# Mutating an antibody Fv against a thioredoxin-like protein

The target is a thioredoxin-like fold domain-containing protein from unclassified candidate division Zixibacteria.

Target sequence: MARKIEVFTAGCPICTETLELVKSATKDCGCQVMEKRFVDKAYADEAKSYGIKAMPAIVVDGVLVYEGRPERKWAGAMLKL

Starting Fv, with each chain numbered sequentially: VH: EVKLEESGGGLVQPGGSMKLSCAASGFPFEYINMDWVRQSPEKGLEWVAEIRSELADYAIHYAESVKGRFTVSRDDSKSSVYLQMNSLRAEDTGIYYCSGEYFGYWGQGTLVTVSA VL: QVVLTQSPGIMSASPGEKVTITCSASSSIDYVYWFQQKPGTSPKLWIYSTSNLMSGVPARFRGSGSGTSYSLTISRMEAEDAATYYCQQMPDDSATFGGGTKLEIK

Predicted structure:
Amino acid sequence: MARKIEVFTAGCPICTETLELVKSATKDCGCQVMEKRFVDKAYADEAKSYGIKAMPAIVVDGVLVYEGRPERKWAGAMLKL
Amino acid sequence: EVKLEESGGGLVQPGGSMKLSCAASGFPFEYINMDWVRQSPEKGLEWVAEIRSELADYAIHYAESVKGRFTVSRDDSKSSVYLQMNSLRAEDTGIYYCSGEYFGYWGQGTLVTVSA
Amino acid sequence: QVVLTQSPGIMSASPGEKVTITCSASSSIDYVYWFQQKPGTSPKLWIYSTSNLMSGVPARFRGSGSGTSYSLTISRMEAEDAATYYCQQMPDDSATFGGGTKLEIK
Repeated sequence: MARKIEVFTAGCPICTETLELVKSATKDCGCQVMEKRFVDKAYADEAKSYGIKAMPAIVVDGVLVYEGRPERKWAGAMLKL
Repeated sequence: EVKLEESGGGLVQPGGSMKLSCAASGFPFEYINMDWVRQSPEKGLEWVAEIRSELADYAIHYAESVKGRFTVSRDDSKSSVYLQMNSLRAEDTGIYYCSGEYFGYWGQGTLVTVSA
Repeated sequence: QVVLTQSPGIMSASPGEKVTITCSASSSIDYVYWFQQKPGTSPKLWIYSTSNLMSGVPARFRGSGSGTSYSLTISRMEAEDAATYYCQQMPDDSATFGGGTKLEIK
């Protein structure tokens, strides 16, 4: 089942790397991956509605699954795909 | 192009005060966490302070070595972060960098020398 | 508070040599970040979350480790790799850098 994955970014180097990791982890699922870069202020409002407090953030099917500092292992298992 | 530019460094006597500024451009500053990091030959890189963005209600954290003496602040309308340093000591001498978004962006630094 | 201890403090390597720089944590941590700094310049984020190279970092670099023991390896030293390397850990309310390893070219 294809998932909708939103990656909220501020355009930072870590945000860019996070987006590439998500794309790699979802290459075989047919998932819809969308970068929502904060240059568009509508995305800032949307991020607040999800309760996002830190960038980068990953929302899967409307549920916030990860945000903030890249201290944790990034893997496809985290996205349950 | 992202730019971070620190200013306000110089020579100051022990016990004195100094305010550093960091002007940012090229990214959505009001949604980015900002840090101060200092560097000396003796200690290398040392994190000093963090001020988080509006998304995290501007939360602030300090290294124990500066707590009570340093105050970090930001002005989103000017895309700037500041470091007020009071009761300065010789061990505060170093190059002070502002840095953003998990240390992915760095300024060129401003030198602070605390010496009699 | 976790202390990061880097070893060695200073080293030299000839072109083509394998280089290993270590970062030891005083208690178990989940990851380290590595920064490269050349003389007269600001640090650059080089490796994130232990093993992931930032874009533009040459493939000869590798990060590895877990628990209390982490390393940065250069498979074949090049002159441009001469720099100081710092490891770092970022808990929720702070950040801690290692003392640095100055890598010189022979």

Every structure and outcome here comes from computational prediction, and none has been measured.

## 1. Heavy I32L

What happens when isoleucine becomes leucine at heavy position 32, in CDR-H1?

The candidate scores level with the starting design, which remains the running best. Heavy I32 rests against target A10, whereas leucine finds no lasting contact, and heavy P28 also slips off A10. This packing seems to contribute little in the starting design.

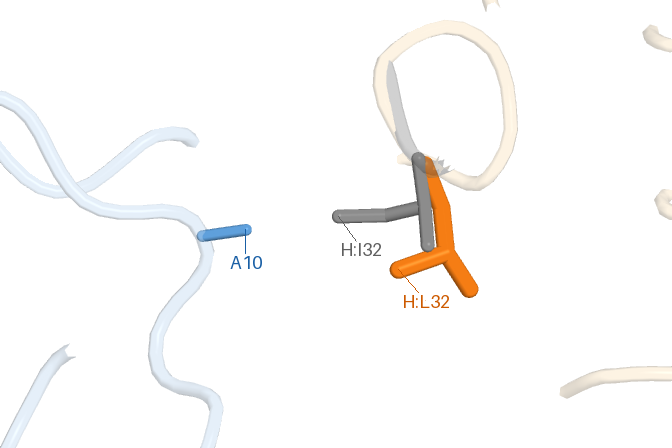
Heavy I32L beside target A10, with the old side chain in gray, the new one in orange and the target in blue. These views use one predicted model apiece and draw its polar contacts as dashes; the text follows the consensus of the predictions, so the two can differ.

## 2. Light S55R

How does arginine compare with serine at light position 55, in CDR-L2?

The two roughly tie in the prediction, so serine stays. Arginine keeps the backbone hydrogen bond to target E17 but trades serine's side-chain bond for a salt bridge with target E20. Meanwhile, packing on target I14 passes from light Y48 to heavy Y102. The gains and losses may simply cancel.

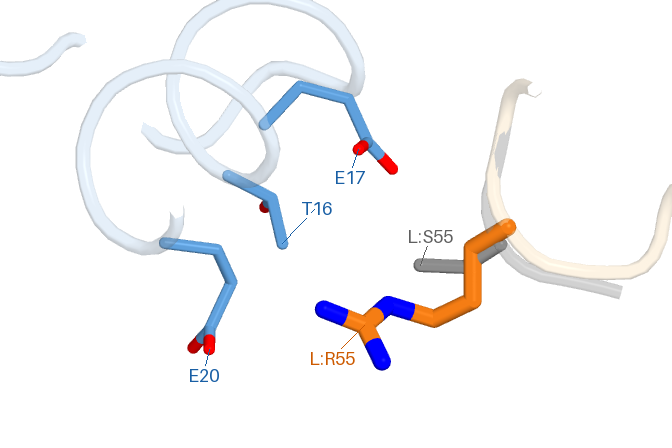
Light S55R with target T16, E17 and E20.

## 3. Light D92Q

What is the effect of exchanging aspartate for neutral glutamine at light position 92, in CDR-L3?

The candidate comes out about even with the running best and is not kept. Either side chain only grazes target R69, which suggests that the negative charge is too loosely engaged in this design to be missed.

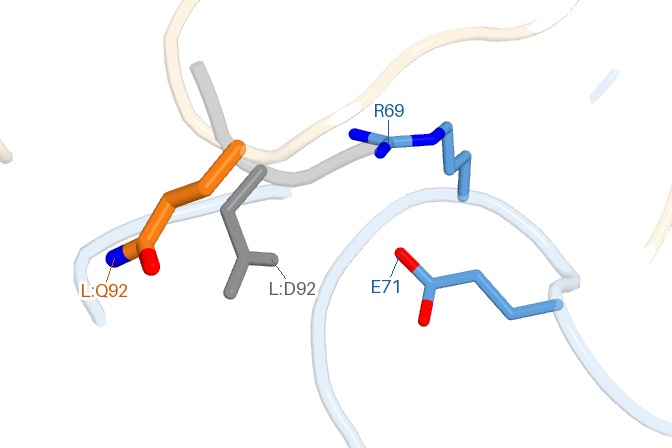
Light D92Q near target R69 and E71.

## 4. Light Y48K

Where does a candidate land with lysine in place of the framework tyrosine at light position 48?

It scores far below the running best. Light Y48 lies against I14 and E17 on a target helix. Lysine could in principle pair with the glutamate, but the prediction cannot place this candidate reliably, so its contacts are unknown. A thin, charged side chain is probably a poor substitute for a broad ring beside hydrophobic I14.

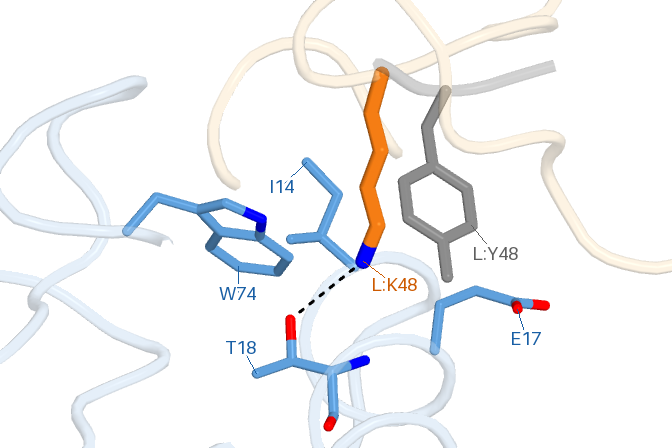
Light Y48K with target I14, E17, T18 and W74.

## 5. Heavy Y102D

How does the design fare when heavy Y102, in CDR-H3, becomes aspartate?

It comes out behind in the prediction, and tyrosine stays. The tyrosine hydrogen-bonds to the backbone of target M55 and R69 and lies along G68 and R69. Aspartate retains packing only on R69, with which both it and heavy E50 form new salt bridges, while light Y33 loses its bond to the target P70 backbone. Charge pairing apparently fails to repay the lost ring and backbone bonds.

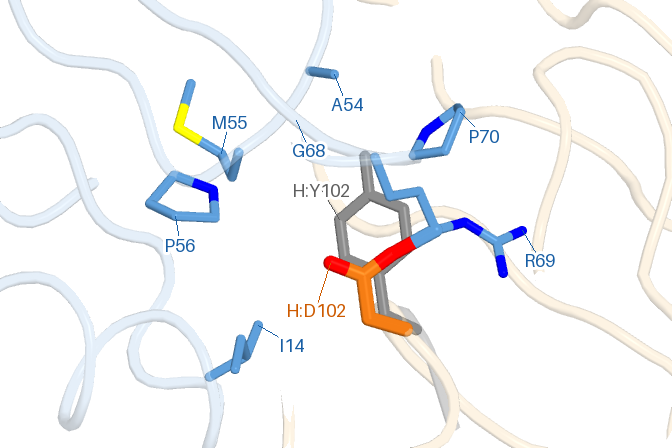
Heavy Y102D among target M55, G68, R69 and P70.

## 6. Heavy G104R

What follows from putting arginine in place of glycine at heavy position 104, in CDR-H3?

The candidate falls far behind the running best. Glycine only brushes target P13, and the mutant yields no trustworthy model of the complex. There may be no room for a long side chain, or the loop may need glycine's backbone flexibility, but the contacts cannot settle this.

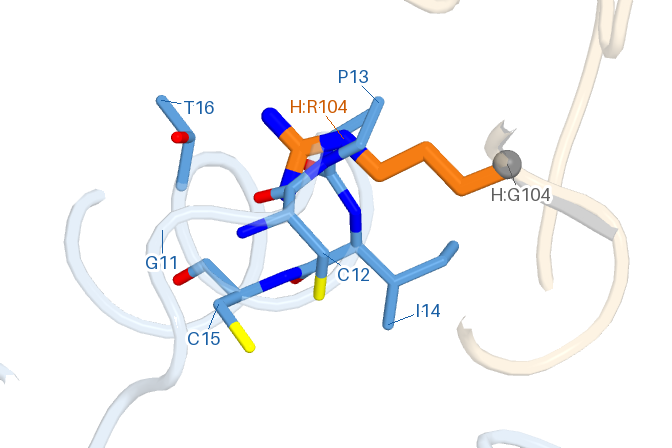
Heavy G104R, laid onto the earlier design's pose, beside target G11 through T16.

## 7. Light Y31A

What happens when tyrosine becomes alanine at light position 31, in CDR-L1?

This candidate comes out ahead in the prediction and becomes the running best. Tyrosine leans on target E71, while alanine hardly reaches it. No new contact explains the gain. One possibility is that a bulky ring fits awkwardly against this charged target loop.

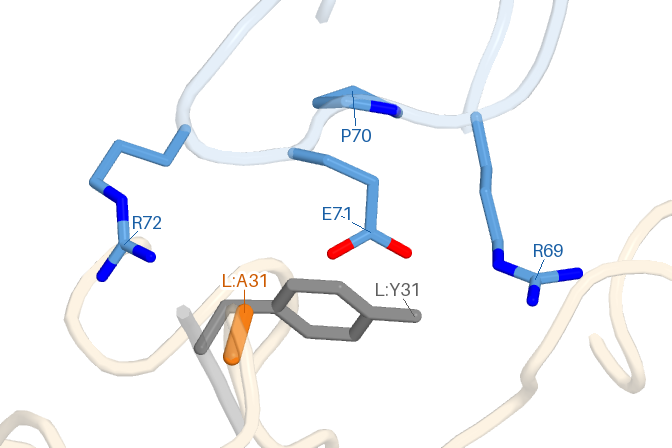
Light Y31A beside target R69, P70, E71 and R72.

## 8. Light S49Y

With light Y31A in place, how does a mutation from serine to tyrosine fare at light position 49, in CDR-L2?

It scores above the running best and is carried forward with light Y31A. Serine touches target P70 and hydrogen-bonds to its backbone. Tyrosine gives up that bond but spreads across target P70, E71 and W74, and the light M90 backbone gains a bond to E71.

Proline and tryptophan are good partners for an aromatic ring. That fit plausibly outweighs the losses elsewhere: light Y48 leaves target I14 and P70, and heavy Y105 drops its bond to the target G11 backbone.

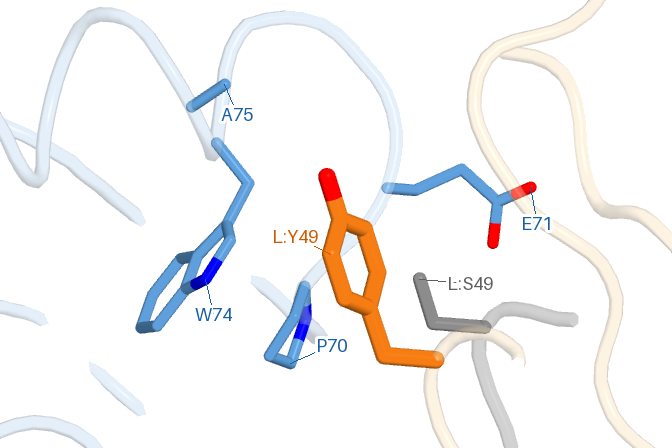
Light S49Y with target P70, E71, W74 and A75.

## 9. Heavy E101T

How does threonine compare with glutamate at heavy position 101, in CDR-H3?

Threonine scores below it and is set aside. Both residues sit against target C12, and the candidate even adds hydrogen bonds from heavy Y102 and Y105 to the target backbone, so the contacts do not explain the drop. Glutamate may suit the start of the helix at target P13, since exposed backbone NH groups at such sites often favor a negative charge.

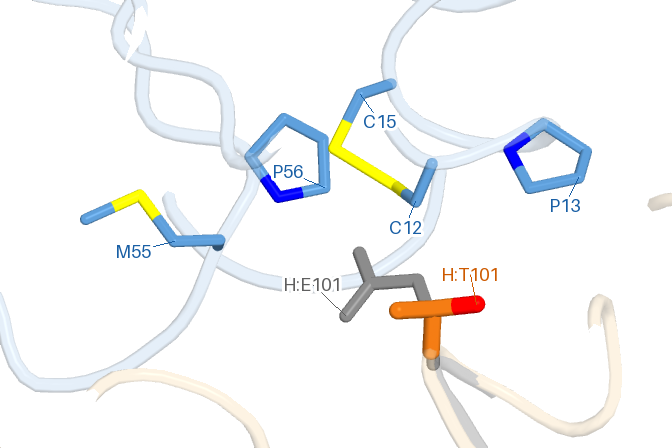
Heavy E101T near target C12, P13, C15 and M55.

## 10. Light A31R

What if light position 31 in CDR-L1, now alanine, takes arginine?

The prediction puts this candidate far behind, so alanine stays. Where alanine skims target E71, arginine makes only glancing contact with target Y66, R72 and W74, and the binder shifts on the target. Some new hydrogen bonds appear, but those from light Y33, Q88 and M90 to the target's R69–E71 stretch disappear. With alanine ahead of both tyrosine and arginine, this position seems to prefer a small side chain.

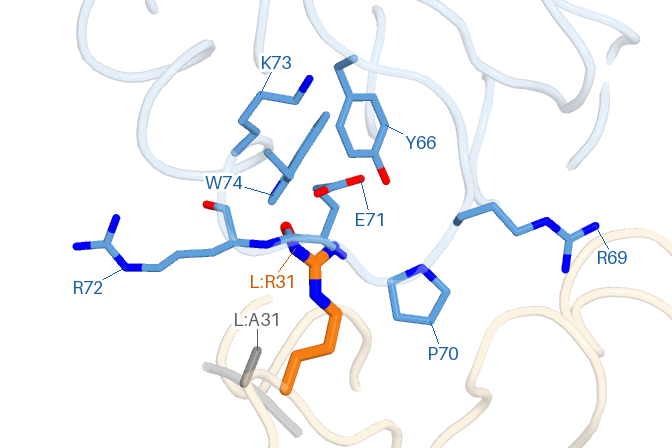
Light A31R with target Y66, E71, R72 and W74.

## 11. Heavy P28D

Where does the design end up when heavy P28, in CDR-H1, becomes aspartate?

It scores far below the running best. Proline touches target A10. Aspartate does too, and it also reaches target V39 and hydrogen-bonds to its backbone, although light Y48 comes away from target L21. These contacts do not account for so large a drop. Proline's rigidity may shape the loop, or a charge may be costly beside nonpolar A10 and V39.

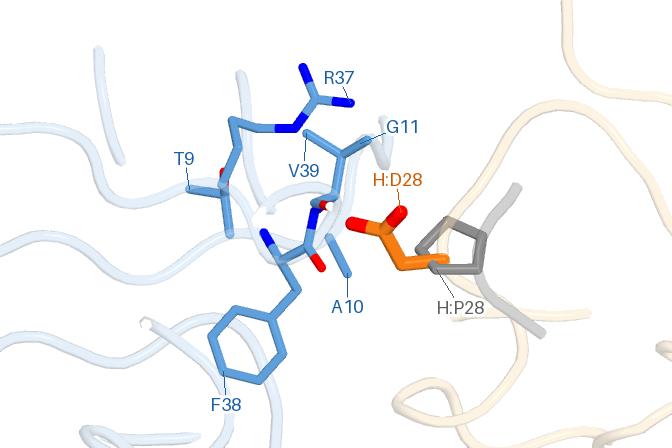
Heavy P28D beside target A10, F38 and V39.

## 12. Light M54F

What does phenylalanine do in place of methionine at light position 54, in CDR-L2?

The candidate comes out behind, leaving the running best unchanged. Both side chains rest on target P13 and E17, so the contacts offer no explanation. Flexible methionine may follow the helix surface more closely than a rigid ring can.

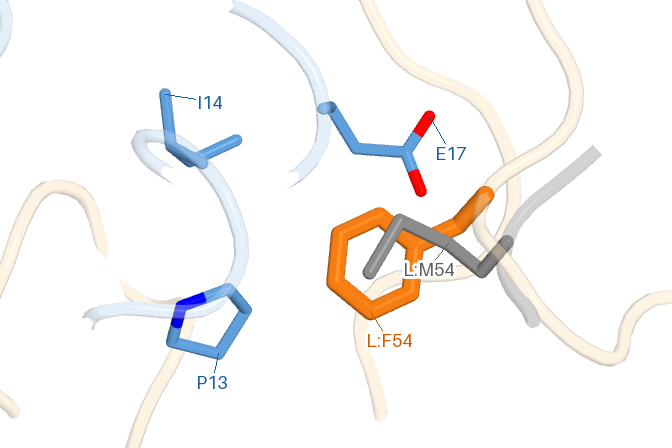
Light M54F with target P13, I14 and E17.

## 13. Light Y33E

How does a candidate fare with glutamate replacing light Y33, in CDR-L1?

It lands far behind in the prediction. Tyrosine contacts target I14 and R69 and hydrogen-bonds to the P70 backbone, whereas glutamate merely rests against P70. Light Q88 and M90 also lose their bonds to target R69 and E71. The ring appears to organize this region, and gains elsewhere, including a salt bridge from heavy D57 to target K53, do not compensate.

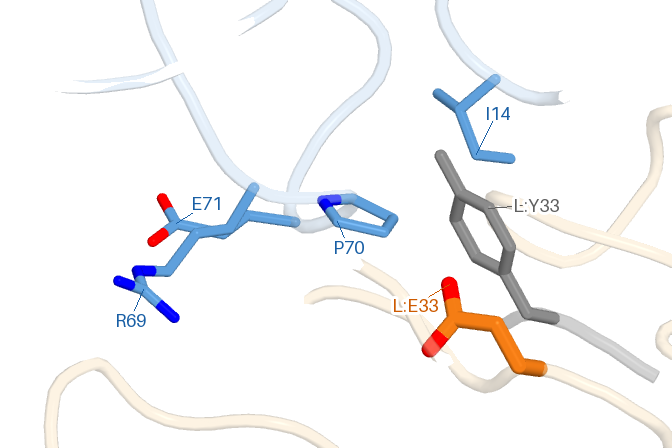
Light Y33E among target I14, R69, P70 and E71.

## 14. Light M90H

What is the result of changing methionine to histidine at light position 90, in CDR-L3?

Histidine scores far below the running best. Methionine lies against target R69 while its backbone bonds to target E71. Histidine stays against R69 and adds a hydrogen bond to it, but the E71 bond goes. Light Y49 also leaves target W74, and light Y48 leaves target L21. A stiffer, more polar side chain may unsettle the wider fit of the light chain.

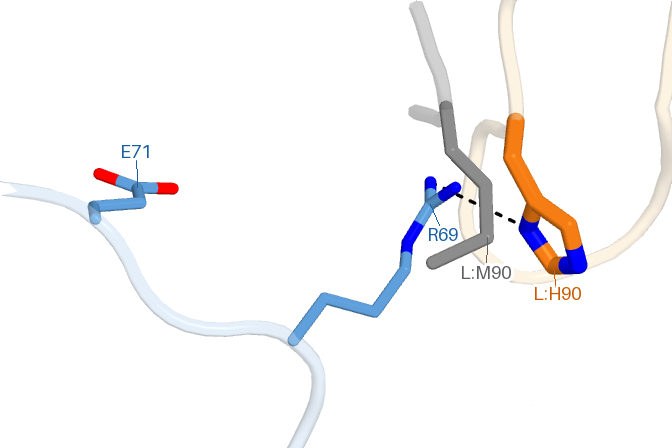
Light M90H beside target R69 and E71.

## 15. Light Y33D

How does aspartate compare with the tyrosine at light position 33, in CDR-L1?

It comes out far behind, and tyrosine is retained. Aspartate holds no stable contact with the target, forfeiting the packing on I14 and R69 and the bond to the P70 backbone. As with glutamate, light Q88 and M90 lose their hydrogen bonds. Together, the two mutations suggest that an acid cannot stand in for this ring, even with positive target R69 nearby.

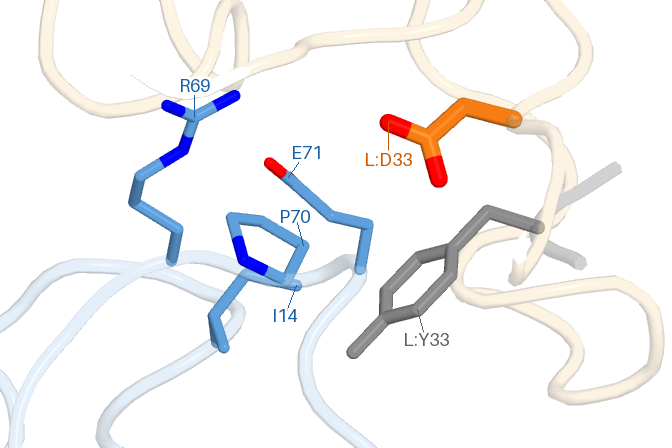
Light Y33D with target I14, R69, P70 and E71.

## 16. Heavy Y105R

What happens when heavy Y105, in CDR-H3, becomes arginine?

This mutation scores far below the running best and is dropped. Tyrosine covers target C12 and P13, while arginine keeps only P13. The small, largely nonpolar patch probably suits a flat ring better than a flexible, charged chain.

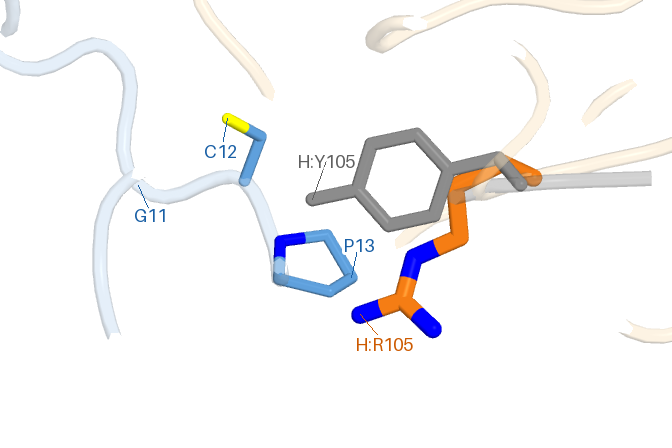
Heavy Y105R near target G11, C12 and P13.

## 17. Heavy Y31I

How does isoleucine fare in place of tyrosine at heavy position 31, in CDR-H1?

It comes out ahead in the prediction and joins light Y31A and S49Y in the running best. Tyrosine touches target F38 and A44, whereas isoleucine sits against A10 and F38. Heavy P28 now reaches target V39, and heavy E101 gains packing on target P13 and a bond to the I14 backbone.

The compact hydrophobic side chain may let the heavy chain settle more snugly here. That appears to outweigh the loss of the heavy E54 salt bridge and heavy L55 packing at target K48.

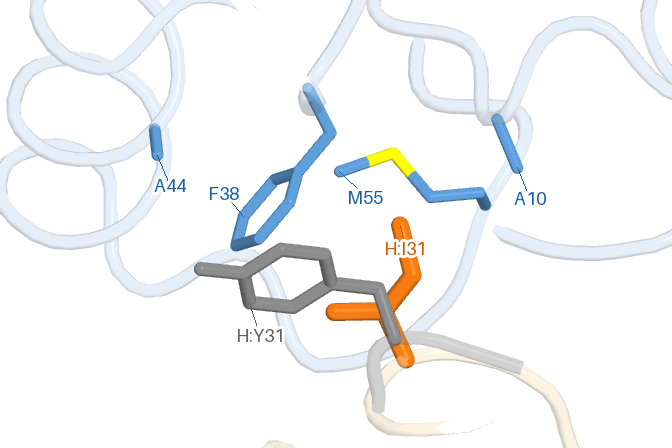
Heavy Y31I with target A10, F38, A44 and M55.

## The resulting design

The best design overall carries light Y31A, light S49Y and heavy Y31I. It scores far above the starting design, and its interface is predicted with confidence.

Final sequences: VH: EVKLEESGGGLVQPGGSMKLSCAASGFPFEIINMDWVRQSPEKGLEWVAEIRSELADYAIHYAESVKGRFTVSRDDSKSSVYLQMNSLRAEDTGIYYCSGEYFGYWGQGTLVTVSA VL: QVVLTQSPGIMSASPGEKVTITCSASSSIDAVYWFQQKPGTSPKLWIYYTSNLMSGVPARFRGSGSGTSYSLTISRMEAEDAATYYCQQMPDDSATFGGGTKLEIK

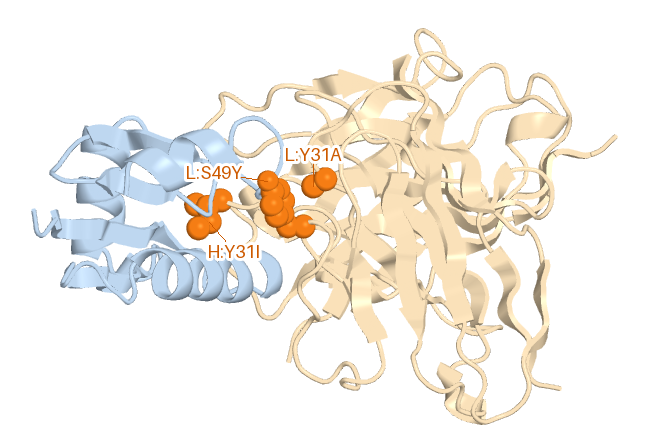
The whole final complex, with the target in pale blue, the binder in pale orange and the side chains that differ from the start as orange spheres.

## What this target wants from a binder

Around target R69 to W74, the predictions favor tyrosines at light 33, light 49 and heavy 102, which provide broad packing and, from light Y33, a bond to the target backbone. Light Q88 and M90 add hydrogen bonds to target R69 and E71. At neighboring light 31, small alanine is preferred over both larger residues tried.

Along target C12 to L21, they favor tyrosines at heavy 105 and light 48, flexible methionine at light 54 and glycine at heavy 104. Glutamate is preferred to threonine at heavy 101, and in the final model it bonds to the backbone of target I14 and C15.

At target A10, F38 and V39, they favor compact nonpolar residues: proline at heavy 28 and isoleucine at heavy 31. Heavy 32, light 55 and light 92 each tolerate the one mutation tried.

The predictions disfavor replacing the interface tyrosines with charged residues, putting arginine at light 31 or heavy 104, and introducing aspartate at heavy 28 or histidine at light 90. A new salt bridge or hydrogen bond is not enough to move a candidate ahead. Predicted binding seems to depend more on side chains whose size and shape suit the local surface.